Redesigning a Minibinder for a Cupin Domain-Containing Protein

The target is a cupin domain-containing protein from Microbispora rosea, and the binder is a minibinder of 72 residues.
Target sequence: MALDVAACADIIHAVGVWQHGPGVSTDTEADEVFVVLRGSATIEVENGPVLDVGPGDVVLMPGGARTVWTVHETLRKVYAVRP
Starting binder sequence: GGNVYFPENFPFEEILKNIKNGAFVISLFYGDEKEIVKIAIKVLKRILKIVKSEKFRELIKVLIKALEKSLQ

Backbone model:
Amino acid sequence: MALDVAACADIIHAVGVWQHGPGVSTDTEADEVFVVLRGSATIEVENGPVLDVGPGDVVLMPGGARTVWTVHETLRKVYAVRP
Amino acid sequence: GGNVYFPENFPFEEILKNIKNGAFVISLFYGDEKEIVKIAIKVLKRILKIVKSEKFRELIKVLIKALEKSLQ
């Protein structure tokens, strides 16, 4: 695959590849746009929507939101985020 | 792999009006990651035409460039 996970695993200034195995995690979001390449997750945005994401989905995430990610199948996404 | 489909009447404008609340565009893509990348570029270019937030416009542009590079 042209997007080599090992080569893109580190955060590069505004873009990267992120992968997370099944489980639940919490986060405070930065402004971000991402495309899901593999896997599935439910993202609960505090005072906002509940998002069910899977392969091919494009997500725009406003910064400052607290979220709970429930990863159902190992999720891989390619993203751009404001440093 | 399979084919990735993009519906003709996908409601981009309606879905994206909720961008402040973490709204997202859901497309049913079938195929390997390379085919998903190809369709994601098309979707992101359409989103770019209607998103007014400069911060998200810049993020979308950066992501498009990264995805295009990944196909080389």
Everything said here about binding, structures and outcomes alike, comes from computational prediction, not from measurement.

1. Problem: The starting design serves as the first template. Its Phe56, on helix 3, lies against target residues Val33, Leu60, Met61 and Pro62. The substitution is F56L. How does this mutant stack up against the template on predicted binding?
Solution: Behind it, by a plain margin in the predictions, so Phe56 stays. Leu56 only grazes target Val33 and Leu60, and its contact with Met61 and Pro62 is gone. The likely reason is size: leucine offers this greasy patch less surface than an aromatic ring does.

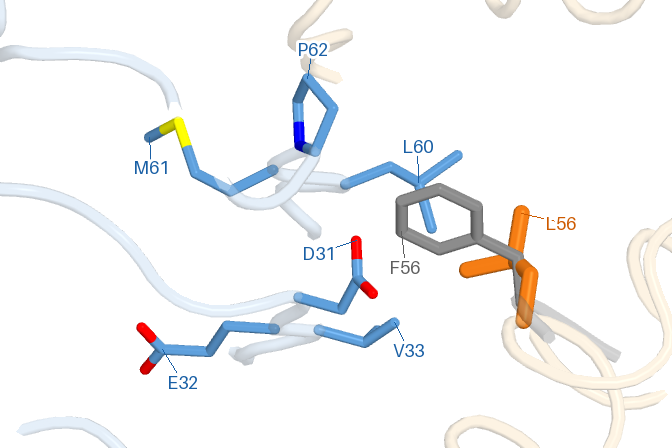
Close-up of F56L, with the old side chain in gray, the new one in orange and target residues, among them Val33, Leu60, Met61 and Pro62, in blue. Each close-up shows one of several predicted models, with close polar atoms joined by dashes; a bond that most other predictions lack is treated as absent in the text.

2. Problem: Three substitutions arrive together: P7G, G22E and S27H. Pro7, in a loop, has no steady contact with the target. Gly22, also in a loop, brushes target Pro49, Leu60 and Pro62. Ser27, on strand 2, lightly touches target Gly56 and Asp57. Is this mutant expected to increase the affinity of the binder for the target?
Solution: Yes, a plain increase is expected, and all three substitutions enter the template. His27 now rests on target Asp57 and forms a hydrogen bond with it, while Gly7 and Glu22 add no firm contact. The histidine is the natural candidate for the gain, since a polar ring can pair with an acid, but the three changes are not separated here.

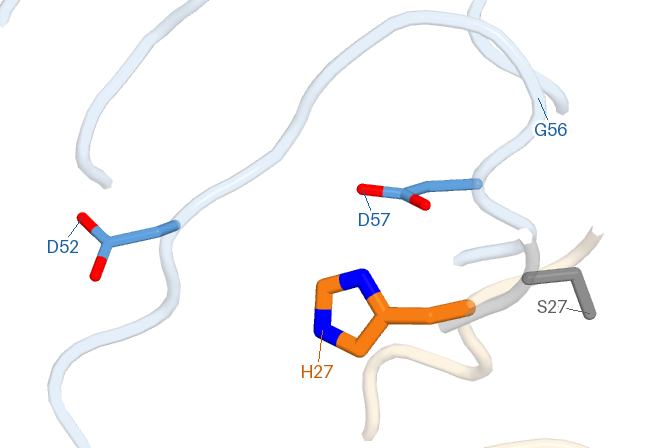
Close-up of S27H, with target residues Asp52, Gly56 and Asp57.

3. Problem: Gly2, on strand 1 of the binder, just reaches target Pro49 and Leu51. The substitution is G2L. For predicted binding to the target, is this mutant an upgrade or a downgrade?
Solution: Neither; the predictions show a sideways move, and Gly2 stays. Leu2 finds no steady partner on the target. Elsewhere, binder Leu28 gains a backbone-to-backbone hydrogen bond with target Gly56, while Val25 lets go of target Val53. Apparently a greasy side chain is of little use at a position where it does not settle on the target.

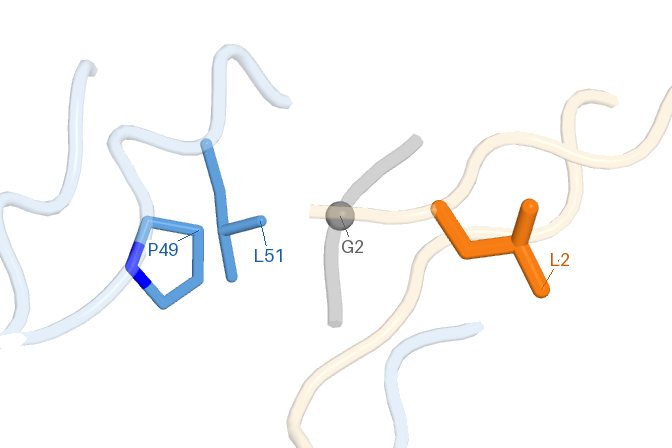
Close-up of G2L, with target residues Pro49 and Leu51.

4. Problem: The next mutant combines N18D, A23K and S70V. Asn18, on helix 1, has no steady contact. Ala23, in a loop, skims target Val45, Pro49, Leu51, Leu60, Met61 and Pro62. Ser70, near the end of helix 3, sits against target Leu3. How does the mutant compare with the template on predicted binding?
Solution: Far behind it, so none of the three is kept. The binder is modelled in a shifted position, and none of the new side chains holds a steady contact. The backbone hydrogen bond between binder Phe24 and target Leu60 is lost as well. A long, charged lysine amid mostly greasy target residues is a plausible culprit, though the combination cannot prove it.

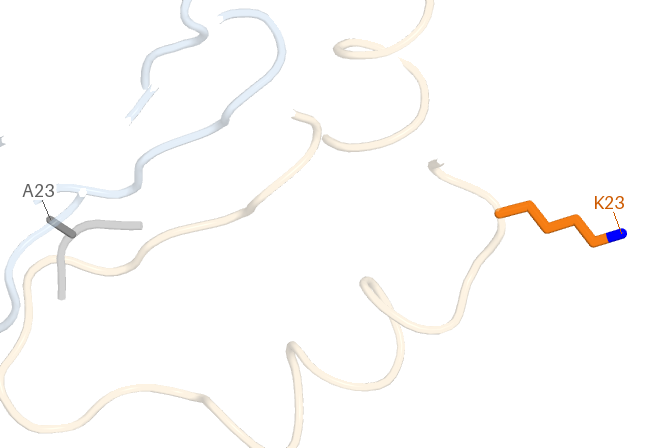
Close-up of A23K, with the old binder laid onto the new pose; no target residue is close enough to be drawn.

5. Problem: Glu58, on helix 3, lightly touches target His13. The substitution E58Q removes its negative charge and keeps nearly the same shape. Is it expected to increase the affinity of the binder for the target?
Solution: No; no real change is expected, and Glu58 stays. Gln58 touches His13 just as lightly. Around it, binder Leu59 loses target Arg82, and Leu28 gains its backbone hydrogen bond with target Gly56. The charge at position 58 probably counts for little, because the contact is so slight either way.

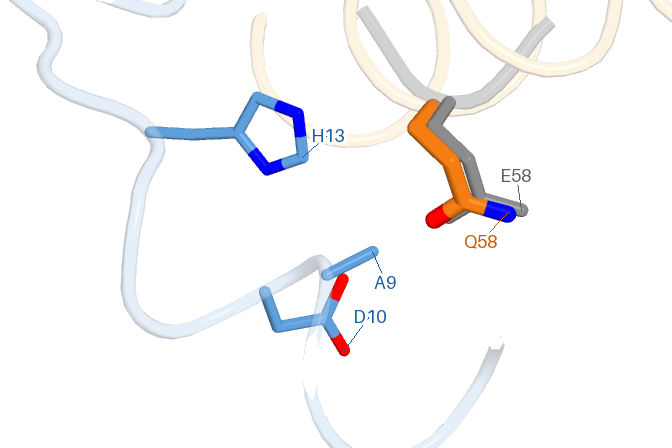
Close-up of E58Q, with target residues Ala9, Asp10 and His13.

6. Problem: Now H27N, I36N and L67I come together. His27 holds target Asp57 through contact and a hydrogen bond. Ile36, on helix 2, nestles against target Leu37, Pro55 and Gly56. Leu67, on helix 3, covers target Val78. Is this mutant an upgrade or a downgrade for predicted binding?
Solution: A downgrade, and a large one in the predictions; the template is unchanged. Asn27 has no steady contact, Asn36 merely skims Pro55, and Ile67 still covers Val78. Two anchoring points weaken at once. Putting a polar asparagine where a greasy isoleucine sat likely costs something, but the share of each substitution is unknown.

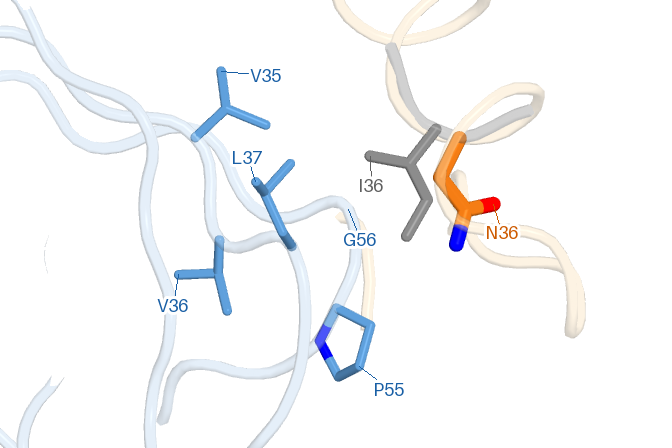
Close-up of I36N, with target residues Val35, Val36, Leu37, Pro55 and Gly56.

7. Problem: Ile36 is tested again, this time alone, with I36Y. In the template it meets target Leu37, Pro55 and Gly56. How does the tyrosine mutant stack up against the template on predicted binding?
Solution: Behind it, plainly though not drastically, so Ile36 remains. Tyr36 keeps Pro55 and Gly56 but gives up Leu37. Farther away, binder Leu28 loses target Val58 and Ala66 loses target Cys8, while the Asn3 side chain gains a hydrogen bond to the backbone of target Val50. The bulkier ring probably suits this spot less well than compact isoleucine.

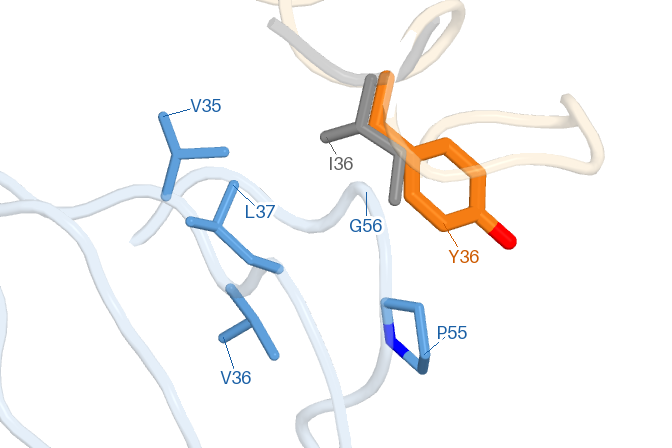
Close-up of I36Y, with target residues Val35, Val36, Leu37, Pro55 and Gly56.

8. Problem: This mutant carries F12E, E22G and E33D. Phe12, on helix 1, has no steady contact. Glu22 brushes target Leu60 and Pro62, and E22G returns that position to its original glycine. Glu33, on helix 2, lies along target Leu37 and forms a salt bridge with target Arg76. Is an increase in affinity expected?
Solution: No; the predicted affinity is about the same, and the template keeps all three of its residues. Asp33 trades Arg76 for a salt bridge with target Arg38 and leaves Leu37. Glu12 stays without a steady contact, and Gly22 only skims Pro62. Retaining a negative charge near the two arginines may be what keeps this mutant level.

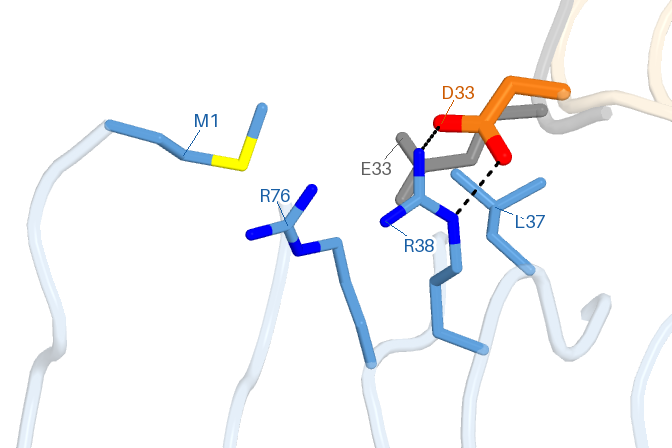
Close-up of E33D, with target residues Met1, Leu37, Arg38 and Arg76.

9. Problem: Three substitutions sit on the helices: A40G, E58F and A66F. Ala40 touches target Val35, Glu58 brushes target His13, and Ala66 lies against target Val5 and Cys8. For predicted binding, is the mutant an upgrade or a downgrade?
Solution: Neither; it is predicted to be roughly level, and the template stands. Gly40 loses Val35. Phe58 settles on His13, and Phe66 reaches target Val15, Gly16 and Val78. Two large aromatic rings gain contact while a small side chain vanishes, so gains and losses may cancel, though the mutant cannot show that directly.

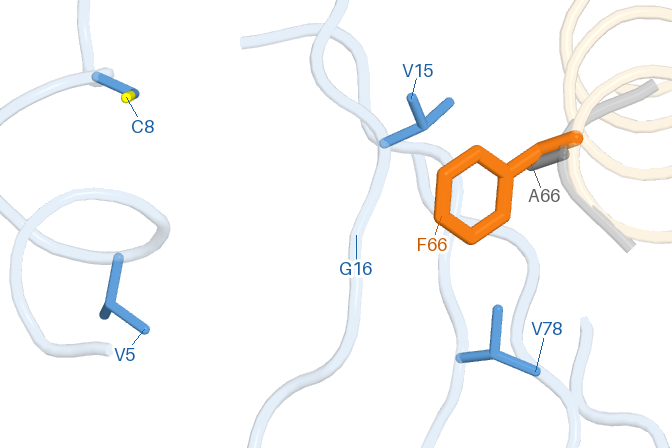
Close-up of A66F, with target residues Val5, Cys8, Val15, Gly16 and Val78.

10. Problem: The next set is I26L, E33L and I36V. Ile26, on strand 2, shares a backbone-to-backbone hydrogen bond with target Val58. Glu33 pairs with target Arg76 and touches Leu37. Ile36 meets target Leu37, Pro55 and Gly56. How does the mutant compare with the template on predicted binding?
Solution: Far behind it, and nothing is carried forward. Leu26 keeps the backbone bond. Leu33 still touches Leu37 but has no salt bridge, and Val36 retains only Gly56. The lost charge pairing and the smaller side chain at position 36 are both reasonable suspects; the combination does not say which weighs more.

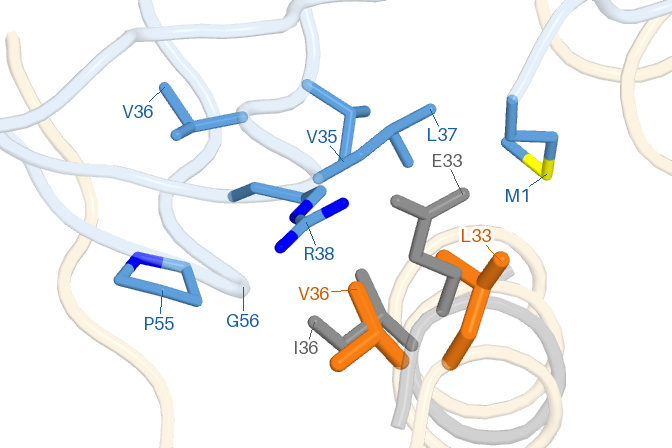
Close-up of I36V and E33L, with target residues including Leu37, Arg38, Pro55 and Gly56.

11. Problem: Back to Phe56, which covers target Val33, Leu60, Met61 and Pro62. The substitution F56A trims the side chain to a single methyl group. Is it expected to increase the affinity of the binder for the target?
Solution: No; a large decrease is expected, and Phe56 stays. Ala56 has no steady contact with the target, and neighboring Ile60 of the binder loses target Val33. Leu28 gains its backbone hydrogen bond with target Gly56, yet the prediction still falls far. Alanine is probably too small to cover this greasy patch.

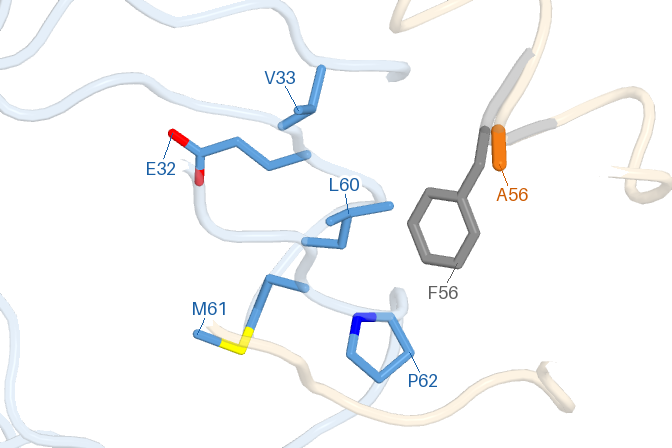
Close-up of F56A, with target residues Glu32, Val33, Leu60, Met61 and Pro62.

12. Problem: Lys55, on helix 3, forms a salt bridge with target Asp31. The substitution K55D reverses its charge. For predicted binding, is this mutant an upgrade or a downgrade?
Solution: Neither; the prediction is a sideways move, and Lys55 stays. Asp55 now sits near Asp31, a like charge, but forms a salt bridge with target Arg82. One attraction seems to replace another, which would explain how so drastic a change in charge ends up level.

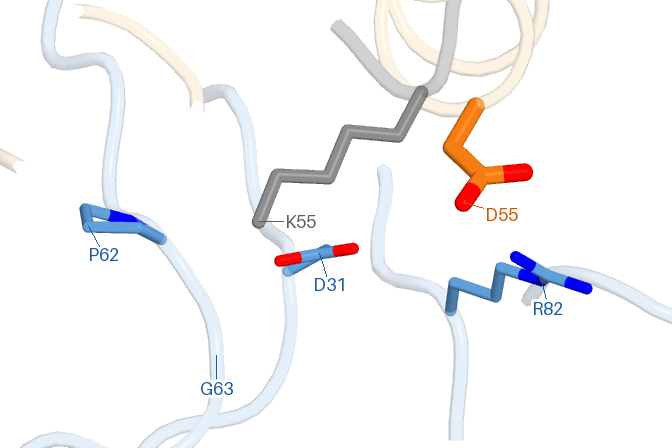
Close-up of K55D, with target residues Asp31, Pro62, Gly63 and Arg82.

13. Problem: Tyr30, in the loop after strand 2, leans on target Pro55. The substitution is Y30P. How does the mutant stack up against the template on predicted binding?
Solution: Ahead of it, by a plain margin in the predictions, so Pro30 joins the template. Yet Pro30 only grazes Pro55, and Ala66 and Lys69 of the binder both lose target Cys8. Leu28 gains the backbone hydrogen bond with Gly56, but that bond also appears in mutants that did not improve. The contacts do not explain the gain; proline's stiffness may steady the loop.

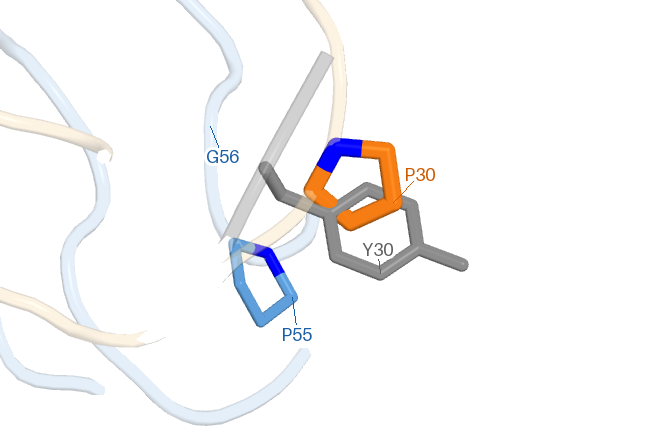
Close-up of Y30P, with target residues Pro55 and Gly56.

14. Problem: With Pro30 in place, G2L is tried again. Gly2 still just reaches target Pro49 and Leu51. Is the substitution expected to increase affinity in this new setting?
Solution: No; no meaningful change is expected, and Gly2 stays. Leu2 again lacks a steady contact, while binder Ile19 loses target Leu60 and Val25 loses target Val53. As before, the added greasy surface seems to go unused.

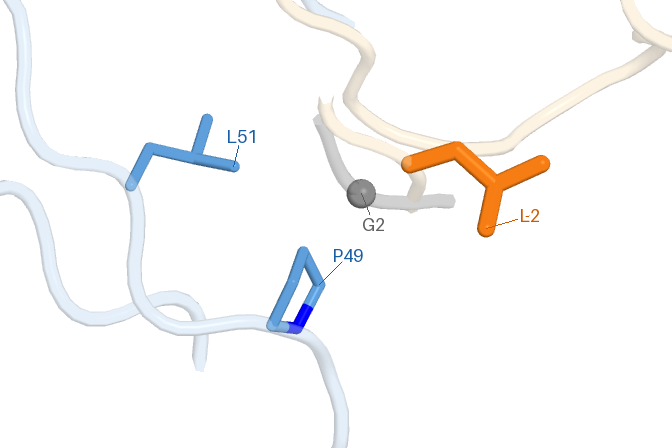
Close-up of G2L in the newer template, with target residues Pro49 and Leu51.

15. Problem: Phe56 faces one more substitution, F56V, again at the patch of target Val33, Leu60, Met61 and Pro62. Is the valine mutant an upgrade or a downgrade for predicted binding?
Solution: Neither; it is predicted to be about level, and Phe56 stays. Val56 keeps a firm contact with Leu60 only, and Ile60 of the binder loses Val33. That retained contact may help, since Leu56 and Ala56 both lacked it. Size alone cannot explain the series: valine is smaller than leucine yet fares better, albeit in a different template.

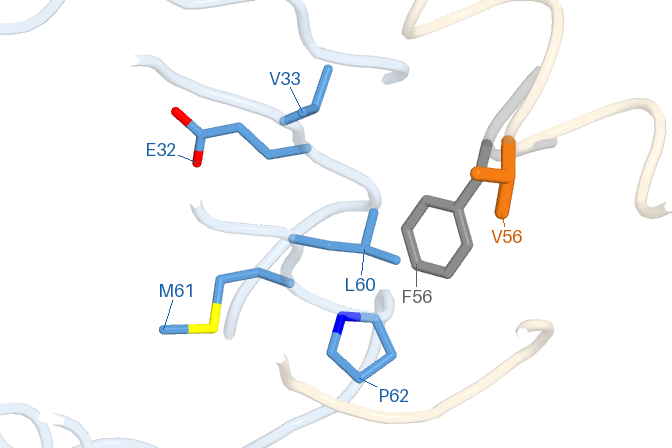
Close-up of F56V, with target residues Glu32, Val33, Leu60, Met61 and Pro62.

16. Problem: Asn3, on strand 1, lightly touches target Val50 and Asp52. The substitution N3E brings in a negative charge. How does this mutant compare with the template on predicted binding?
Solution: Ahead of it, plainly, and Glu3 enters the template. Oddly, Glu3 has no steady contact with the target, and Val25 of the binder lets go of target Val53. The contacts leave this gain unexplained.

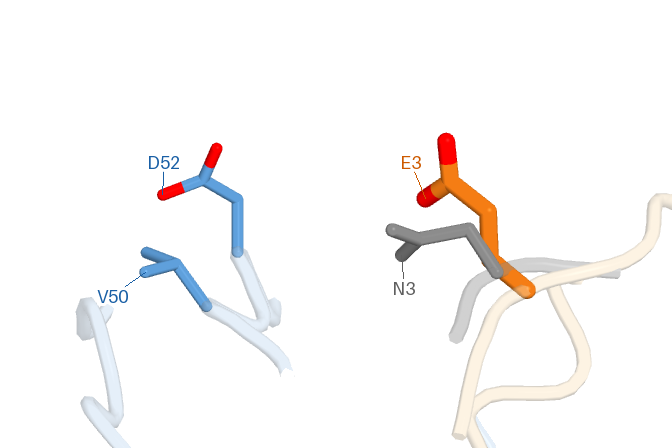
Close-up of N3E, with target residues Val50 and Asp52.

17. Problem: Leu63, on helix 3, is buried against target Val33, Phe34, Val78 and Tyr79. The substitution L63W puts a much larger aromatic side chain there. Is it expected to increase the affinity of the binder for the target?
Solution: No; a large decrease is expected, and Leu63 stays. The model no longer places the binder reliably on the target, so no new contacts can be read. Tryptophan is probably too bulky for the space that leucine fills.

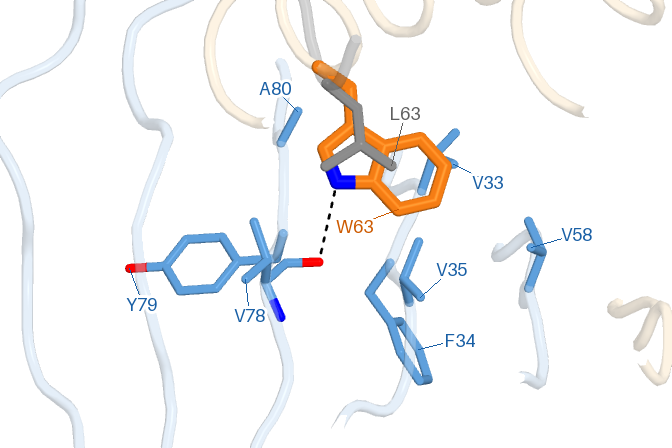
Close-up of L63W, with target residues including Val33, Phe34, Val78 and Tyr79.

18. Problem: Here G1Q, A40S and L67M are combined. Gly1 brushes target Pro49, Ala40 touches target Val35, and Leu67 covers target Val78. For predicted binding, is the mutant an upgrade or a downgrade?
Solution: A downgrade, of plain size in the predictions, so the template is unchanged. Gln1 and Ser40 keep their old contacts, and Met67 even adds Val35 to Val78. However, Leu28 loses its backbone hydrogen bond with Gly56, and Leu63 loses Phe34. Serine's polar group beside Val35 may be a poor match, but no single substitution can be blamed.

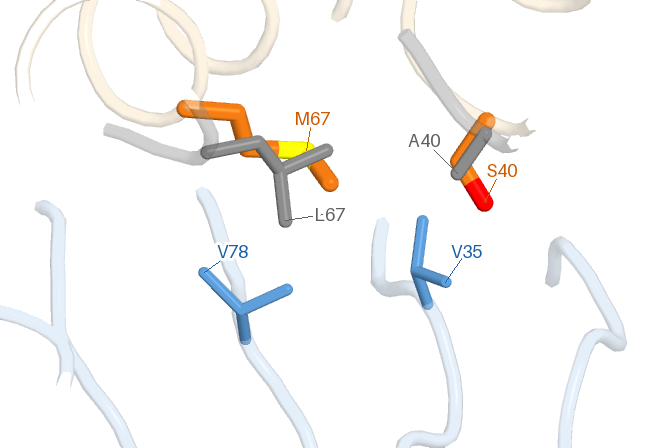
Close-up of L67M and A40S, with target residues Val35 and Val78.

19. Problem: This mutant brings F24I, E33F and L63I. Phe24, on strand 2, shares a backbone-to-backbone hydrogen bond with target Leu60. Glu33 pairs with target Arg76 and touches Leu37. Leu63 meets target Val33, Phe34, Val78 and Tyr79. How does it stack up against the template on predicted binding?
Solution: Far behind it, and the template keeps its own residues. Ile24 retains the backbone bond, and Ile63 retains all four contacts. Phe33 still touches Leu37 but cannot form the salt bridge. That lost charge pairing is the clearest change, though it is not isolated from the other two.

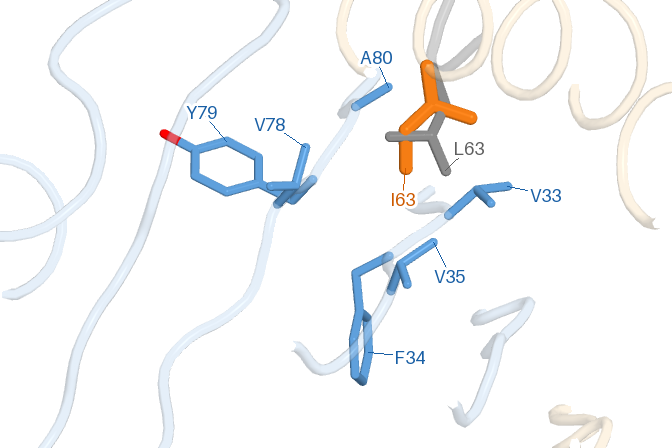
Close-up of L63I, with target residues including Val33, Phe34, Val78 and Tyr79.

The best design is therefore the template that took in N3E. It carries P7G, G22E, S27H, Y30P and N3E, and is predicted to bind far better than the starting design.
Final binder sequence: GGEVYFGENFPFEEILKNIKNEAFVIHLFPGDEKEIVKIAIKVLKRILKIVKSEKFRELIKVLIKALEKSLQ

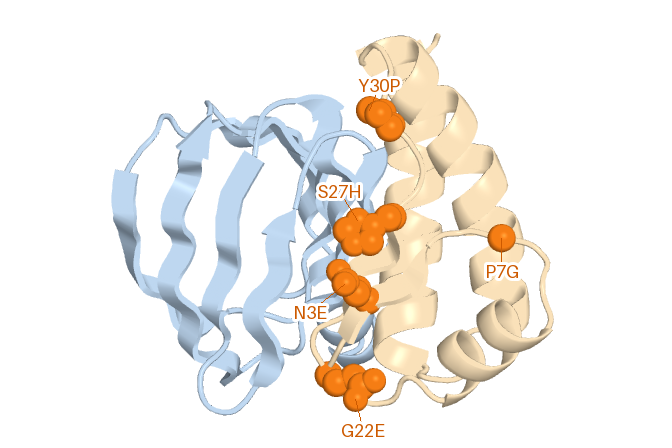
The whole final complex, with the target in pale blue, the binder in pale orange and the side chains that differ from the start as orange spheres.

What does this target want from a binder? The predictions favor greasy side chains of the right size on helices 2 and 3. Leu63 fills its place against Val33, Phe34, Val78 and Tyr79, and tryptophan there should be avoided. Ile36 suits Leu37, Pro55 and Gly56; tyrosine does worse, and asparagine and valine appear only in combinations that fall far. At position 56, phenylalanine is a sound choice and alanine a poor one, with valine tolerated.

Charge matters at the edges. A negative side chain at position 33 can pair with Arg76 or Arg38, and both mutants that lose it fare far worse, though in company with other changes. At position 55, either charge finds a partner, Asp31 or Arg82. His27 opposite Asp57 looks favorable, but was never tested alone.

Strand 2 contributes through its backbone, with Phe24, Ile26 and Leu28 bonding to Leu60, Val58 and Gly56. Lysine at position 23 of the neighboring loop is best avoided, with the caution that it came with two other substitutions. Positions 2 and 58 appear forgiving. Finally, Pro30 and Glu3 are favored without contacts that explain them, a reminder that counting on visible contacts alone can miss a predicted gain.